Changing an Antibody's Contacts with a Bacterial Hpt Domain-Containing Protein

The target is an Hpt domain-containing protein from bacteria, and the binder is an antibody Fv made of a heavy chain (HC) and a light chain (LC). Residues are numbered sequentially along each chain.

Target: MGTTLDEDITAREAQSTDRPVDLAHLARQTMGSRELEREVLHLFLRQTARVMPRFADPSADRVLLAHILLGSARGIGARQVAAAAERLEQVARVNPRAIERELDDLAEAIETTNSFIRTLVAA

Starting binder: VH: EVQLQQSGPELVKPGASVKMSCKASGYTFTYHAMHWVKQKPGQGLEWIGYIYPGNGKAKYNEKFKGKATLTSDKSSSTAYMELSSLASEDSAVYYCARVKQQGAFGYWGQGTLVTVSA VL: NIMMTQSPSSLAVSAGEKVTMSCKSSQSLLHDDSGPALLAWYQQKPGQSPKLLIYWASRRYSGVPDRFTGSGSGTDFTLTISSVQAEDLAVYYCHQALLTTTFGGGTKLEIK

Co-folded model of the target and the binder:
């Protein structure tokens, strides 16, 4: 139990329950490194910009695309994105052409999360 | 249904300030940045900046630093823009807008006309 | 900053004709080598707010008729209206959000 990292995680947990990114989770995953936090958040922004438009490609592997976003979201504690990506992955395994609702839900979850992330990384 | 309702038109004198509002409904106000866009009569669109109500942080186009001040009120789901030291070039319609996805503005207010008149 | 140049500045066509308008950026709008262009098109009818038509260069926004087609990549983008209708009288703007948000100067479409 690290006193400084553990205190940081505790403070983050006390500050918010409604944030689109679980900052306590992020601190645990990055061992409290603010520079690494910024780097992984930038990577998430780039990953969503790269992957989301590929769902419009009729030849794309939509299960794989959803799985990539699920992993990225879990990595930074973006629970809304993770839940939406998981639902999309499940539907895409059964019928990859009937994913419009799940894709819209994922897009909204991503925008909620990315709007928050932009305020953290622009500073 | 996302809706952005802006305050009514303003007629102001040079050198004065004006504060306009954009009331949001149909989504969680604190989860999305509110952007502001200027349009002079008969001219194109110009991005001013945004306010993120969830943490109060704002970002400005360099051209508008010192001219525009962006704030918000979480309890009323309302974003505000104040324009200072008004001059004739500030006469324009000002829009609030919210991103739908990946930078594209899917939701727009109806605009607030500001007329700076000597 | 990324400069966005639209052409022509205005044009007039008869109803039923095909219209093509151009938007060029001073830098590539690809987010990375494998990413899509972060380019959108808006329609602004007289007296109205802008409305989103196209995002990611080529994807139509909900409710947009299929006569509107966005295309292009990198620095060169095109909006095409395959059979213009009277209600298409508007100014059309392109918009990039890669670095800072920048709009093109607009293309005014008139119907003869």
């Amino acid at each position: 139990m690290g006193t400084t990292l553990d205190e940081d995680i505790t403070a983050r947990e006390a500050q918010s329950t409604d944030r689109p990114v679980d900052l306590a989770h992020l601190a645990r995953q990055t061992m409290g490194s603010r520079e690494l936090e910024r780097e992984v958040l930038h990577l998430f922004l780039r990953q969503t910009a790269r992957v989301m438009p590929r769902f419009a490609d009729p030849s794309a592997d939509r299960v794989l695309l959803a799985h990539i976003l699920l992993g990225s979201a879990r990595g930074i504690g973006a629970r809304q994105v993770a839940a939406a990506a998981e639902r999309l992955e499940q539907v895409a395994r059964v019928n990859p052409r009937a994913i419009e609702r799940e894709l819209d839900d994922l897009a909204e979850a991503i925008e909620t999360t990315n709007s928050f992330i932009r305020t953290l990384v622009a500073a | 249904e996302v809706q952005l309702q802006q305050s009514g038109p303003e007629l102001v004198k040079p050198g004065a300030s004006v504060k306009m509002s954009c009331k949001a409904s149909g989504y969680t106000f604190t989860y999305h940045a509110m952007h502001w866009v200027k349009q002079k009569p008969g001219q194109g669109l110009e991005w001013i900046g945004y306010i993120y109500p969830g943490n109060g942080k704002a970002k400005y186009n360099e051209k508008f630093k010192g001219k525009a001040t962006l704030t918000s009120d979480k309890s009323s789901s309302t974003a505000y823009m104040e324009l200072s030291s008004l001059a004739s070039e500030d006469s324009a319609v000002y829009y609030c807008a919210r991103v739908k996805q990946q930078g594209a503005f899917g939701y727009w207010g109806q605009g607030t006309l500001v007329t700076v008149s000597a | 900053n990324i400069m966005m140049t639209q052409s022509p500045s205005s044009l007039a066509v008869s109803a039923g004709e095909k219209v093509t308008m151009s938007c060029k950026s001073s830098q590539s709008l690809l987010h990375d080598d494998s990413g899509p262009a972060l380019l959108a098109w808006y329609q602004q009818k007289p007296g109205q707010s802008p409305k989103l038509l196209i995002y990611w260069a080529s994807r139509r926004y909900s409710g947009v008729p299929d006569r509107f087609t966005g295309s292009g990549s990198g620095t060169d983008f095109t909006l095409t209206i395959s059979s213009v209708q009277a209600e298409d009288l508007a100014v059309y703007y392109c918009h990039q959000a890669l670095l800072t948000t920048t709009f093109g100067g607009g293309t005014k479409l008139e119907i003869k």

Every structure and every effect on binding described here was computed by a structure prediction model; none was measured in a laboratory.

The first variant was HC Y52W/LC R59K. By the model, it was much less likely to bind than the starting design, which remained the baseline. HC Tyr52, in CDR-H2, had packed against the target's Ser115, Phe116 and Thr119, while LC Arg59, in CDR-L2, only grazed the target's Ala56. The model could not settle on a placement for the variant, so there are no reliable new contacts to compare. Tryptophan is bulkier than tyrosine and may not have fitted the space at HC 52, but the two edits were not tested apart.

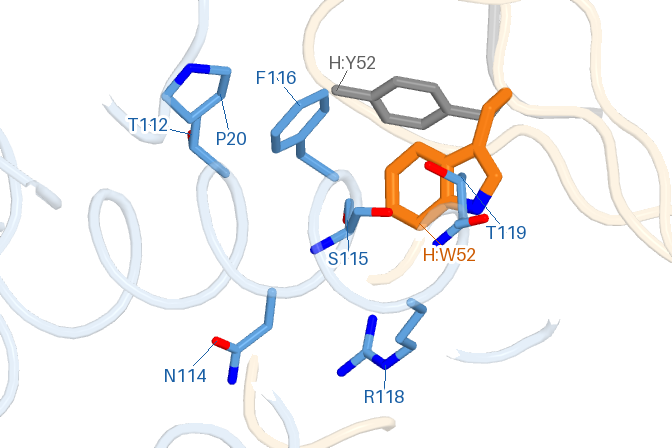
HC Y52W, with the old side chain in gray, the new one in orange and the target's residues, including Ser115, Phe116 and Thr119, in blue; the variant is laid onto the earlier design's pose. Dashes in these pictures mark polar contacts in a single prediction; some don't hold up in repeat predictions, and the text doesn't count them.

Next came HC Q102A/LC D32N. Predicted binding was sharply reduced, and the baseline stayed as it was. HC Gln102, in CDR-H3, had packed on the target's Ala49, and LC Asp32, in CDR-L1, sat near the target's Arg50 without firm contact. Again no dependable placement emerged. Alanine has much less side chain than glutamine, so a loss of bulk at HC 102 may have contributed, though the light-chain edit could equally have played a part.

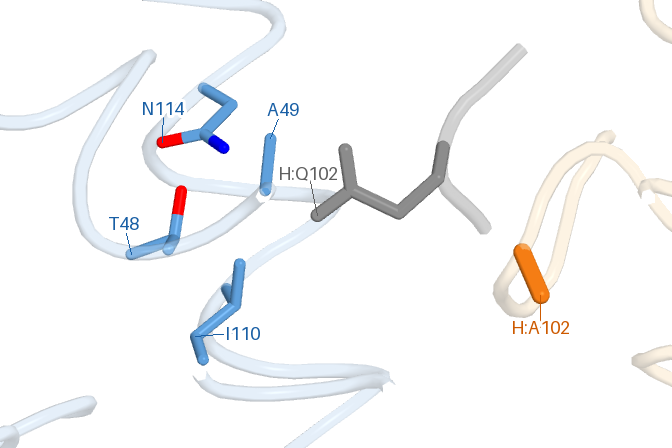
HC Q102A, drawn with the target's Thr48, Ala49, Ile110 and Asn114.

The third variant paired HC Y31F with LC D32Y. It too was much less likely to bind, by the model, and was not carried forward. HC Tyr31, in CDR-H1, had packed on the target's Thr112; LC Asp32 was still the residue close to Arg50. With no trustworthy pose, the contacts cannot explain the result. One possible factor is the loss of a negative charge near the positive Arg50, a loss this variant shared with the previous one, but the heavy-chain edit was present as well.

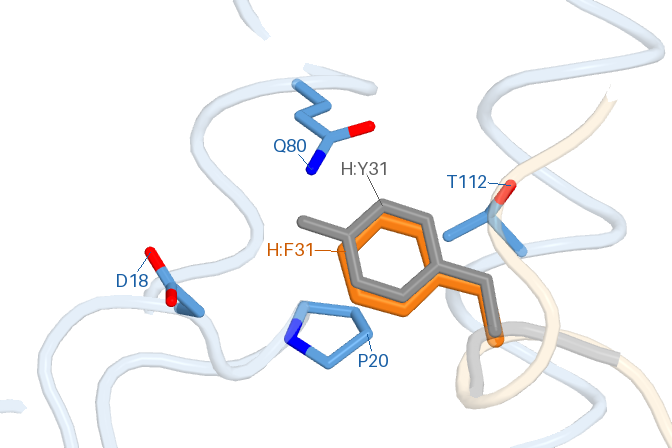
HC Y31F, drawn with the target's Asp18, Pro20, Gln80 and Thr112; the variant is laid onto the earlier design's pose.

HC Y31H/LC P36Y followed, and predicted binding was about unchanged. The baseline therefore kept HC Tyr31 and LC Pro36. HC His31 packed on the target's Thr112 just as tyrosine had. In CDR-L1, LC Pro36 had rested on the target's Pro53, and LC Tyr36 touched both Pro53 and Arg54. The simplest inference is that both replacements were large enough to preserve the existing contacts, which would fit the level result.

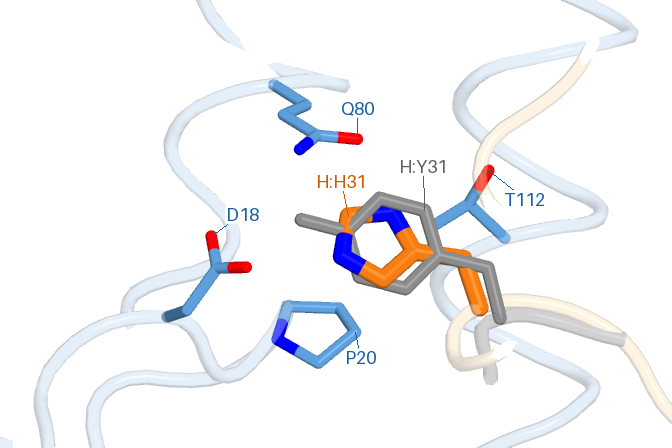
HC Y31H, drawn with the target's Asp18, Pro20, Gln80 and Thr112.

Two heavy-chain edits, Y31K/Q102L, made up the next variant. By the model it was more likely to bind, and it became the new baseline. HC Gln102 had touched only Ala49; HC Leu102 packed on the target's Thr48, Met52 and Ile110. HC Lys31 exchanged side-chain packing on Thr112 for a hydrogen bond from its own backbone to that residue. The pose shifted too: HC Lys59 now hydrogen-bonded to the backbone of the target's Arg118 and Val121, while HC His32 lost its contacts with Thr112 and Glu111 and packed on Glu108. Leucine's nonpolar side chain suits Met52 and Ile110, a likely part of the gain, but HC Y31K arrived at the same time.

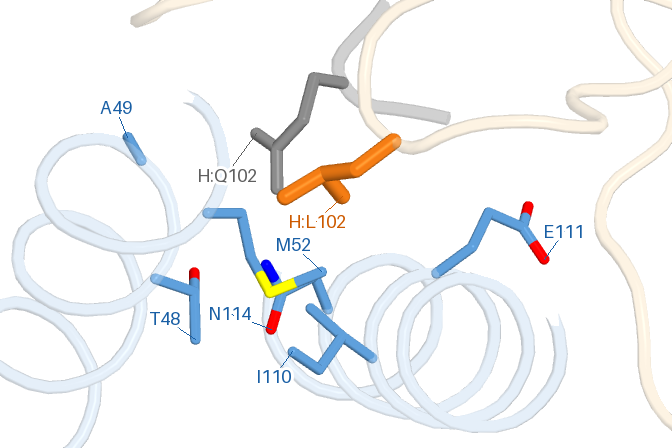
HC Q102L, drawn with the target's Thr48, Ala49, Met52, Ile110, Glu111 and Asn114.

Against this new baseline, HC R98Q/LC P36V was much less likely to bind, by the model, and was dropped. HC Arg98, in CDR-H3, had formed a salt bridge with the target's Glu108, and HC Gln98 made no lasting contact. LC Pro36 had packed on Pro53 and Arg54, and LC Val36 lost both. Glutamine carries no charge, so it cannot replace the salt bridge; that is a plausible reason for the large drop, although the loss at LC 36 came with it.

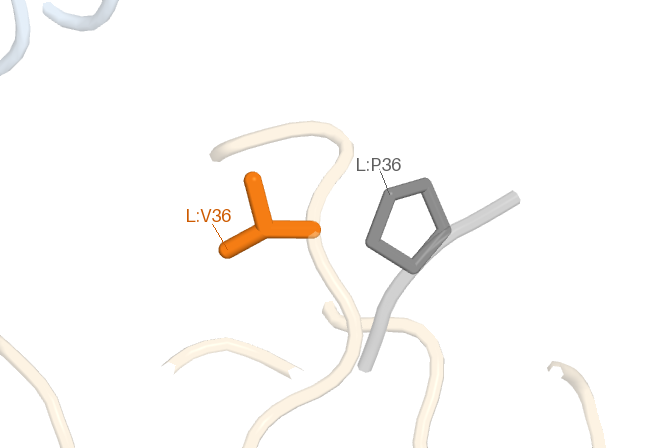
LC P36V, with the old binder laid onto the new pose; no target residue is close enough to be drawn.

The light chain then received P36L/R59P. Predicted binding was reduced, and the baseline was kept. LC Leu36 lost the packing on the target's Pro53 and Arg54, much as valine had. LC Arg59 had been close to the target's Arg62, a pairing of like charges; LC Pro59 packed on Ala56 instead. LC Asp32 also gained a salt bridge with Arg50, while HC Lys59 lost its hydrogen bonds to the target's backbone. The missing contact at LC 36 may have outweighed the gains, but the edits cannot be separated.

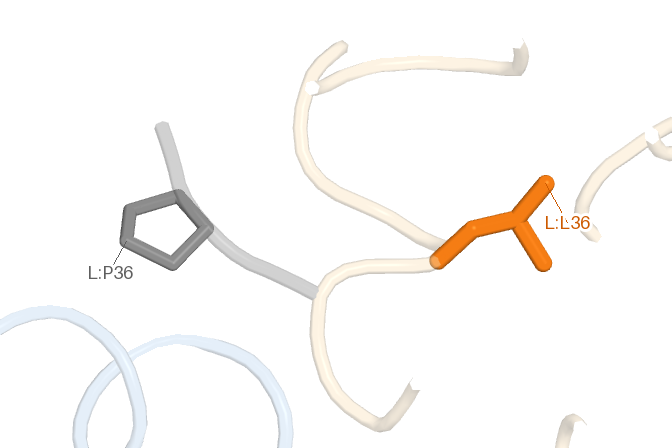
LC P36L, with the old binder laid onto the new pose; no target residue is close enough to be drawn.

LC P36D/L38Y was the next variant. It was less likely to bind, by the model, so neither edit was kept. LC Asp36 made no lasting contact with the target. LC Leu38, also in CDR-L1, had packed on Ala49 and Pro53, and LC Tyr38 kept only Ala49. The pose shifted, and HC Lys31 and HC His32 packed on Thr112, with a hydrogen bond from HC His32 as well. Those gains did not rescue the prediction, perhaps because the light chain had lost its hold on Pro53.

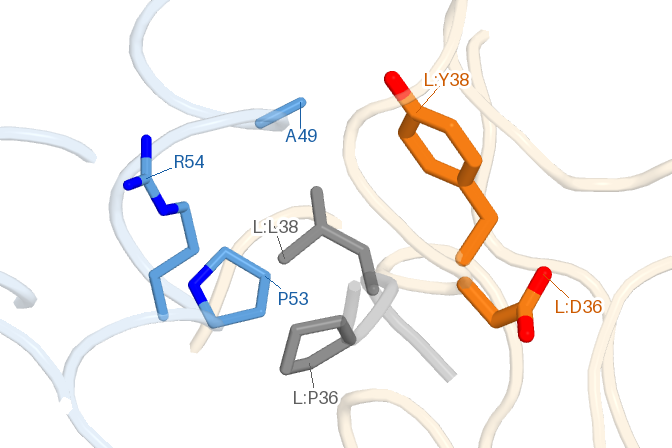
LC P36D/L38Y, drawn with the target's Ala49, Pro53 and Arg54.

With HC K59R/LC R59I, predicted binding was about unchanged, and the baseline stayed. HC Lys59, in CDR-H2, had used its side chain to hydrogen-bond to the backbone of Arg118 and Val121. HC Arg59 lost those bonds but packed on the target's Arg118 and Ala122. LC Ile59 packed on Ala56, and HC Leu102 let go of Thr48. Gains and losses may simply have balanced here.

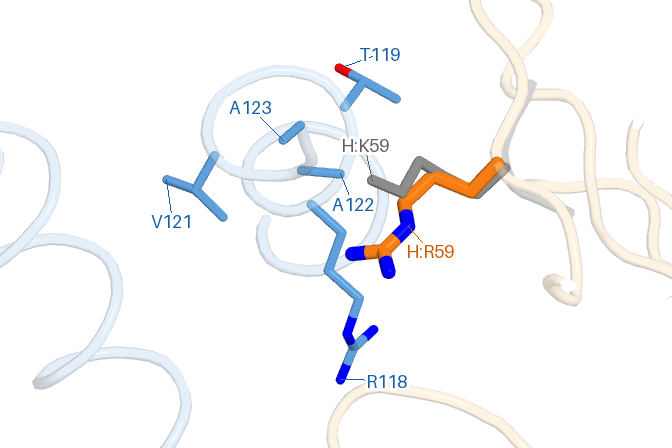
HC K59R, drawn with the target's Arg118, Thr119, Val121, Ala122 and Ala123.

HC K31L/N55S came next and reduced predicted binding; the baseline did not change. HC Leu31 kept the hydrogen bond to Thr112, as it could, since that bond comes from the backbone. HC Asn55, in CDR-H2, had hydrogen-bonded to the target's Thr119, whereas HC Ser55 hardly reached it. Serine's shorter side chain offers a reasonable explanation, but a contribution from the loss of lysine's charge at HC 31 cannot be ruled out.

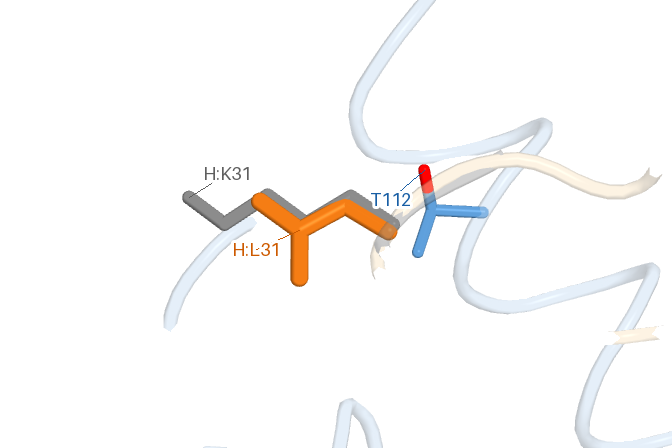
HC K31L, drawn with the target's Thr112.

The variant HC Y52R/LC L38I was also less likely to bind, by the model, and the baseline was retained. The local contacts did not obviously worsen: HC Arg52 still packed on Ser115 and Phe116 and added a hydrogen bond to Ser115, while LC Ile38 kept both Ala49 and Pro53. Elsewhere, HC Asn55 lost its hydrogen bond to Thr119. Giving up an aromatic ring beside Phe116 for a charged chain may have cost something, but the contacts alone do not settle it.

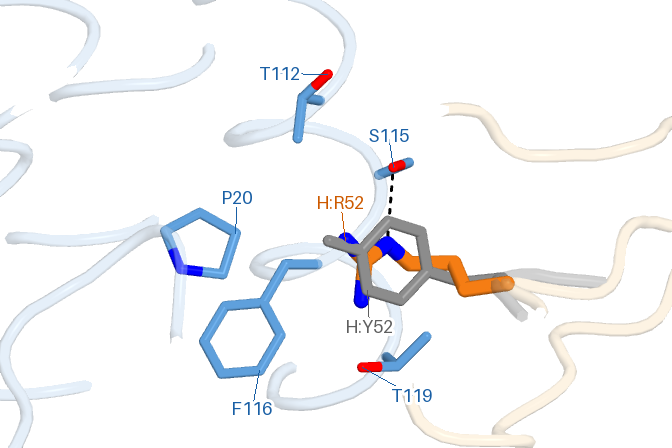
HC Y52R, drawn with the target's Pro20, Thr112, Ser115, Phe116 and Thr119.

HC A33V/V99A left predicted binding about level, and the baseline was not replaced. HC Ala33, in CDR-H1, had only brushed the target's Glu111 and Ser115, and HC Val33 packed on Ser115. HC Val99, in CDR-H3, had packed on Glu111, which HC Ala99 scarcely met. HC Leu102 gained packing on Ala107 and a backbone hydrogen bond to Glu111, while HC Lys59 lost its two hydrogen bonds. Both edits are small changes among nonpolar side chains, which fits a muted effect.

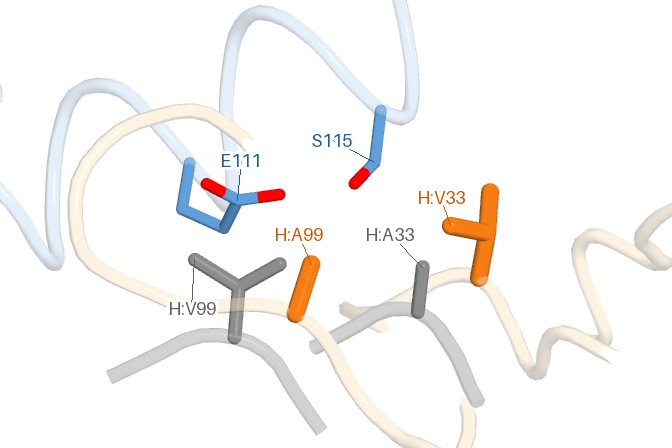
HC A33V/V99A, drawn with the target's Glu111 and Ser115.

Then came HC T30R/L102K. By the model it was far less likely to bind, and the baseline stood. HC Thr30 had made no lasting contact with the target, while HC Leu102 had been packed on Thr48, Met52 and Ile110. No reliable pose was found for the variant. A charged lysine is poorly suited to the nonpolar surroundings that leucine had occupied, a likely reason for the drop, though HC T30R was not tested alone.

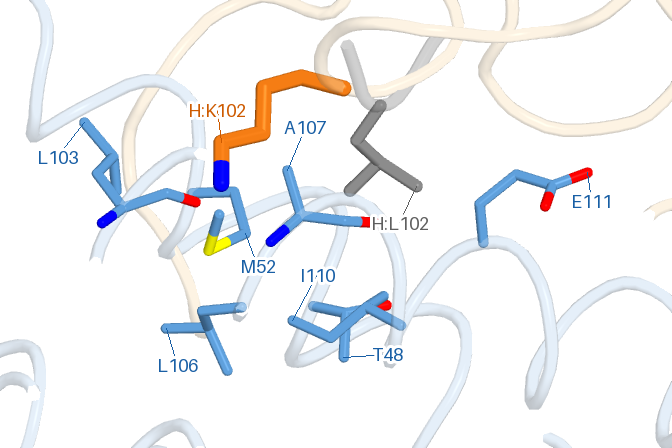
HC L102K, drawn with target residues including Thr48, Met52, Ala107, Ile110 and Glu111; the variant is laid onto the earlier design's pose.

HC A33R/Y50Q reduced predicted binding and was not carried forward. On paper, HC Arg33 gained a great deal: a salt bridge with the target's Glu108, a hydrogen bond to Thr112 and packing on both. HC Tyr50, in CDR-H2, had packed on Ser115 and hydrogen-bonded to its backbone, and HC Gln50 lost all of that. The binder also settled into a different pose. New contacts at one position evidently did not make up for the rest, and losing the tyrosine's contacts may be part of the reason.

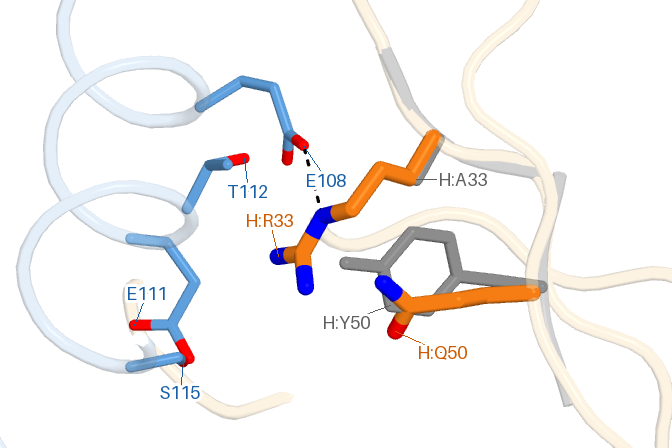
HC A33R/Y50Q, drawn with the target's Glu108, Glu111, Thr112 and Ser115, with the old binder laid onto the new pose.

For HC V99T/LC L98F, the model predicted improved binding, and the pair became the new baseline. HC Thr99 hydrogen-bonded to Glu111, where valine had only packed. LC Leu98, in CDR-L3, had hardly met the target, while LC Phe98 packed on Arg46 and Ala49. HC Leu102 also gained Ala107 and a backbone hydrogen bond to Glu111, though HC Lys59 lost its bond to the backbone of Arg118. A polar group facing Glu111 and a larger aromatic ring near Ala49 are both sensible contributors, and their shares are unknown.

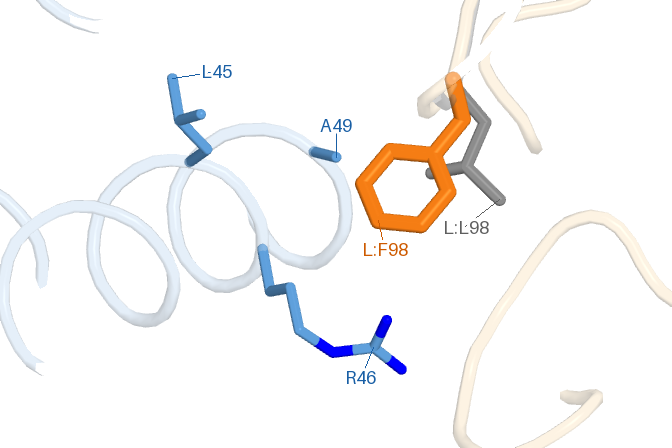
LC L98F, drawn with the target's Leu45, Arg46 and Ala49.

HC Q101D/LC S34I was tried on that improved design. It was less likely to bind, by the model, so the baseline held. HC Gln101, in CDR-H3, had lain near the target's Asp104, Ala107 and Glu111 without firm contact, and HC Asp101 did little more. LC Ile34, in CDR-L1, newly packed on Arg50. Meanwhile the salt bridge between HC Arg98 and Glu108 was lost, as were contacts from HC Leu102 to Ala107 and from LC Trp56 to Leu103. Placing a negative charge near the acidic Asp104 and Glu111 could have been unfavorable.

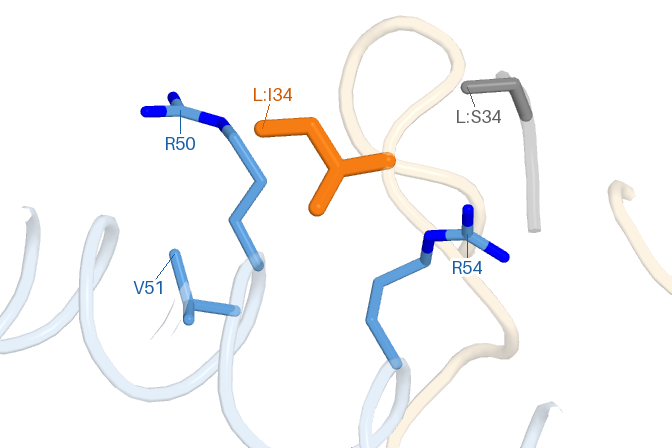
LC S34I, drawn with the target's Arg50, Val51 and Arg54, with the old binder laid onto the new pose.

LC L38R/F98W reduced predicted binding, and the baseline was left unchanged. LC Arg38 gave up leucine's packing on Ala49 and Pro53 and came close to the target's Arg118. LC Trp98 kept Arg46 and Ala49 and added Leu45. HC His32 regained contact with Thr112, but HC Leu102 lost Ala107. Since tryptophan's own contacts grew, the like charges at LC 38 and Arg118 look the likelier problem, though this remains an inference.

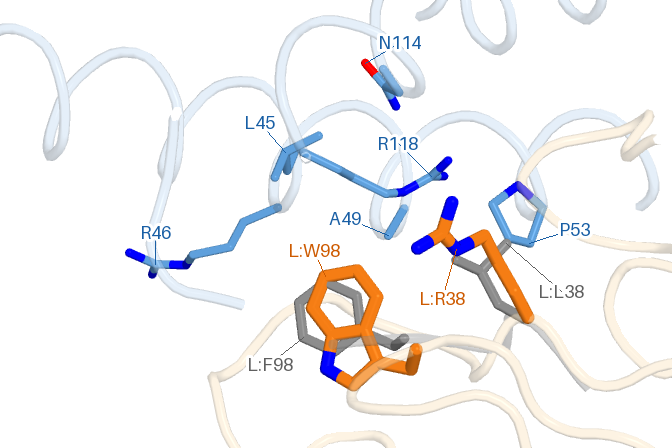
LC L38R/F98W, drawn with the target's Leu45, Arg46, Ala49, Pro53, Asn114 and Arg118.

That was the last variant. The best design overall is the starting antibody with HC Y31K/V99T/Q102L and LC L98F, and the model ranks it far more likely to bind than the start.

Final binder: VH: EVQLQQSGPELVKPGASVKMSCKASGYTFTKHAMHWVKQKPGQGLEWIGYIYPGNGKAKYNEKFKGKATLTSDKSSSTAYMELSSLASEDSAVYYCARTKQLGAFGYWGQGTLVTVSA VL: NIMMTQSPSSLAVSAGEKVTMSCKSSQSLLHDDSGPALLAWYQQKPGQSPKLLIYWASRRYSGVPDRFTGSGSGTDFTLTISSVQAEDLAVYYCHQAFLTTTFGGGTKLEIK

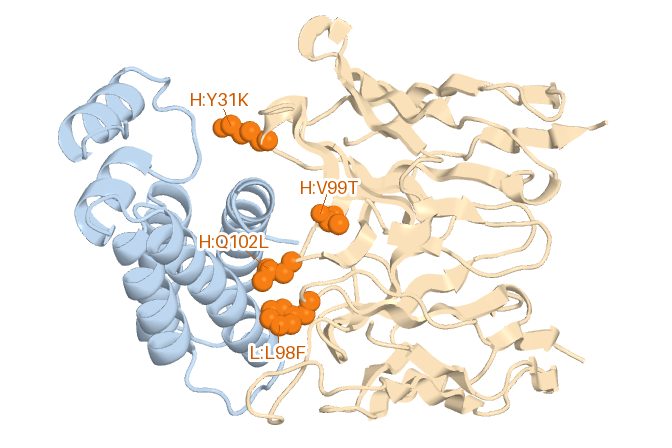
The whole final complex, with the target in pale blue, the binder in pale orange and the side chains that differ from the start as orange spheres.

What does this target want from a binder? The predictions favor a sizeable nonpolar side chain at HC 102, where leucine meets Thr48, Met52, Ala107 and Ile110; alanine and lysine there both belonged to variants that fell sharply. They favor arginine at HC 98 to pair with Glu108, and a small side chain at HC 99, where threonine can also hydrogen-bond to Glu111 and alanine was tolerated.

Along CDR-H2, the predictions favor keeping tyrosine at HC 52 beside Ser115 and Phe116, tyrosine at HC 50, and asparagine at HC 55 to reach Thr119. HC 59 accepted either lysine or arginine. At HC 31, lysine, tyrosine and histidine all appeared in designs that held up, while phenylalanine and leucine appeared only in weaker ones, a hint in favor of a polar group.

On the light chain, leucine at LC 38 suits Ala49 and Pro53, and phenylalanine at LC 98 suits Arg46 and Ala49. Proline or tyrosine at LC 36 held the contact with Pro53, while valine, leucine and aspartate lost it. LC Trp56 packs on Met52, Pro53, Leu103 and Ala107 in the final model, but no replacement was tried.

The predictions advise against adding negative charge near Asp104 and Glu111, adding positive charge near Arg118 at LC 38, or trusting one new salt bridge to make up for a disturbed pose. Since every variant carried two edits, each of these lessons is a lead to test one change at a time.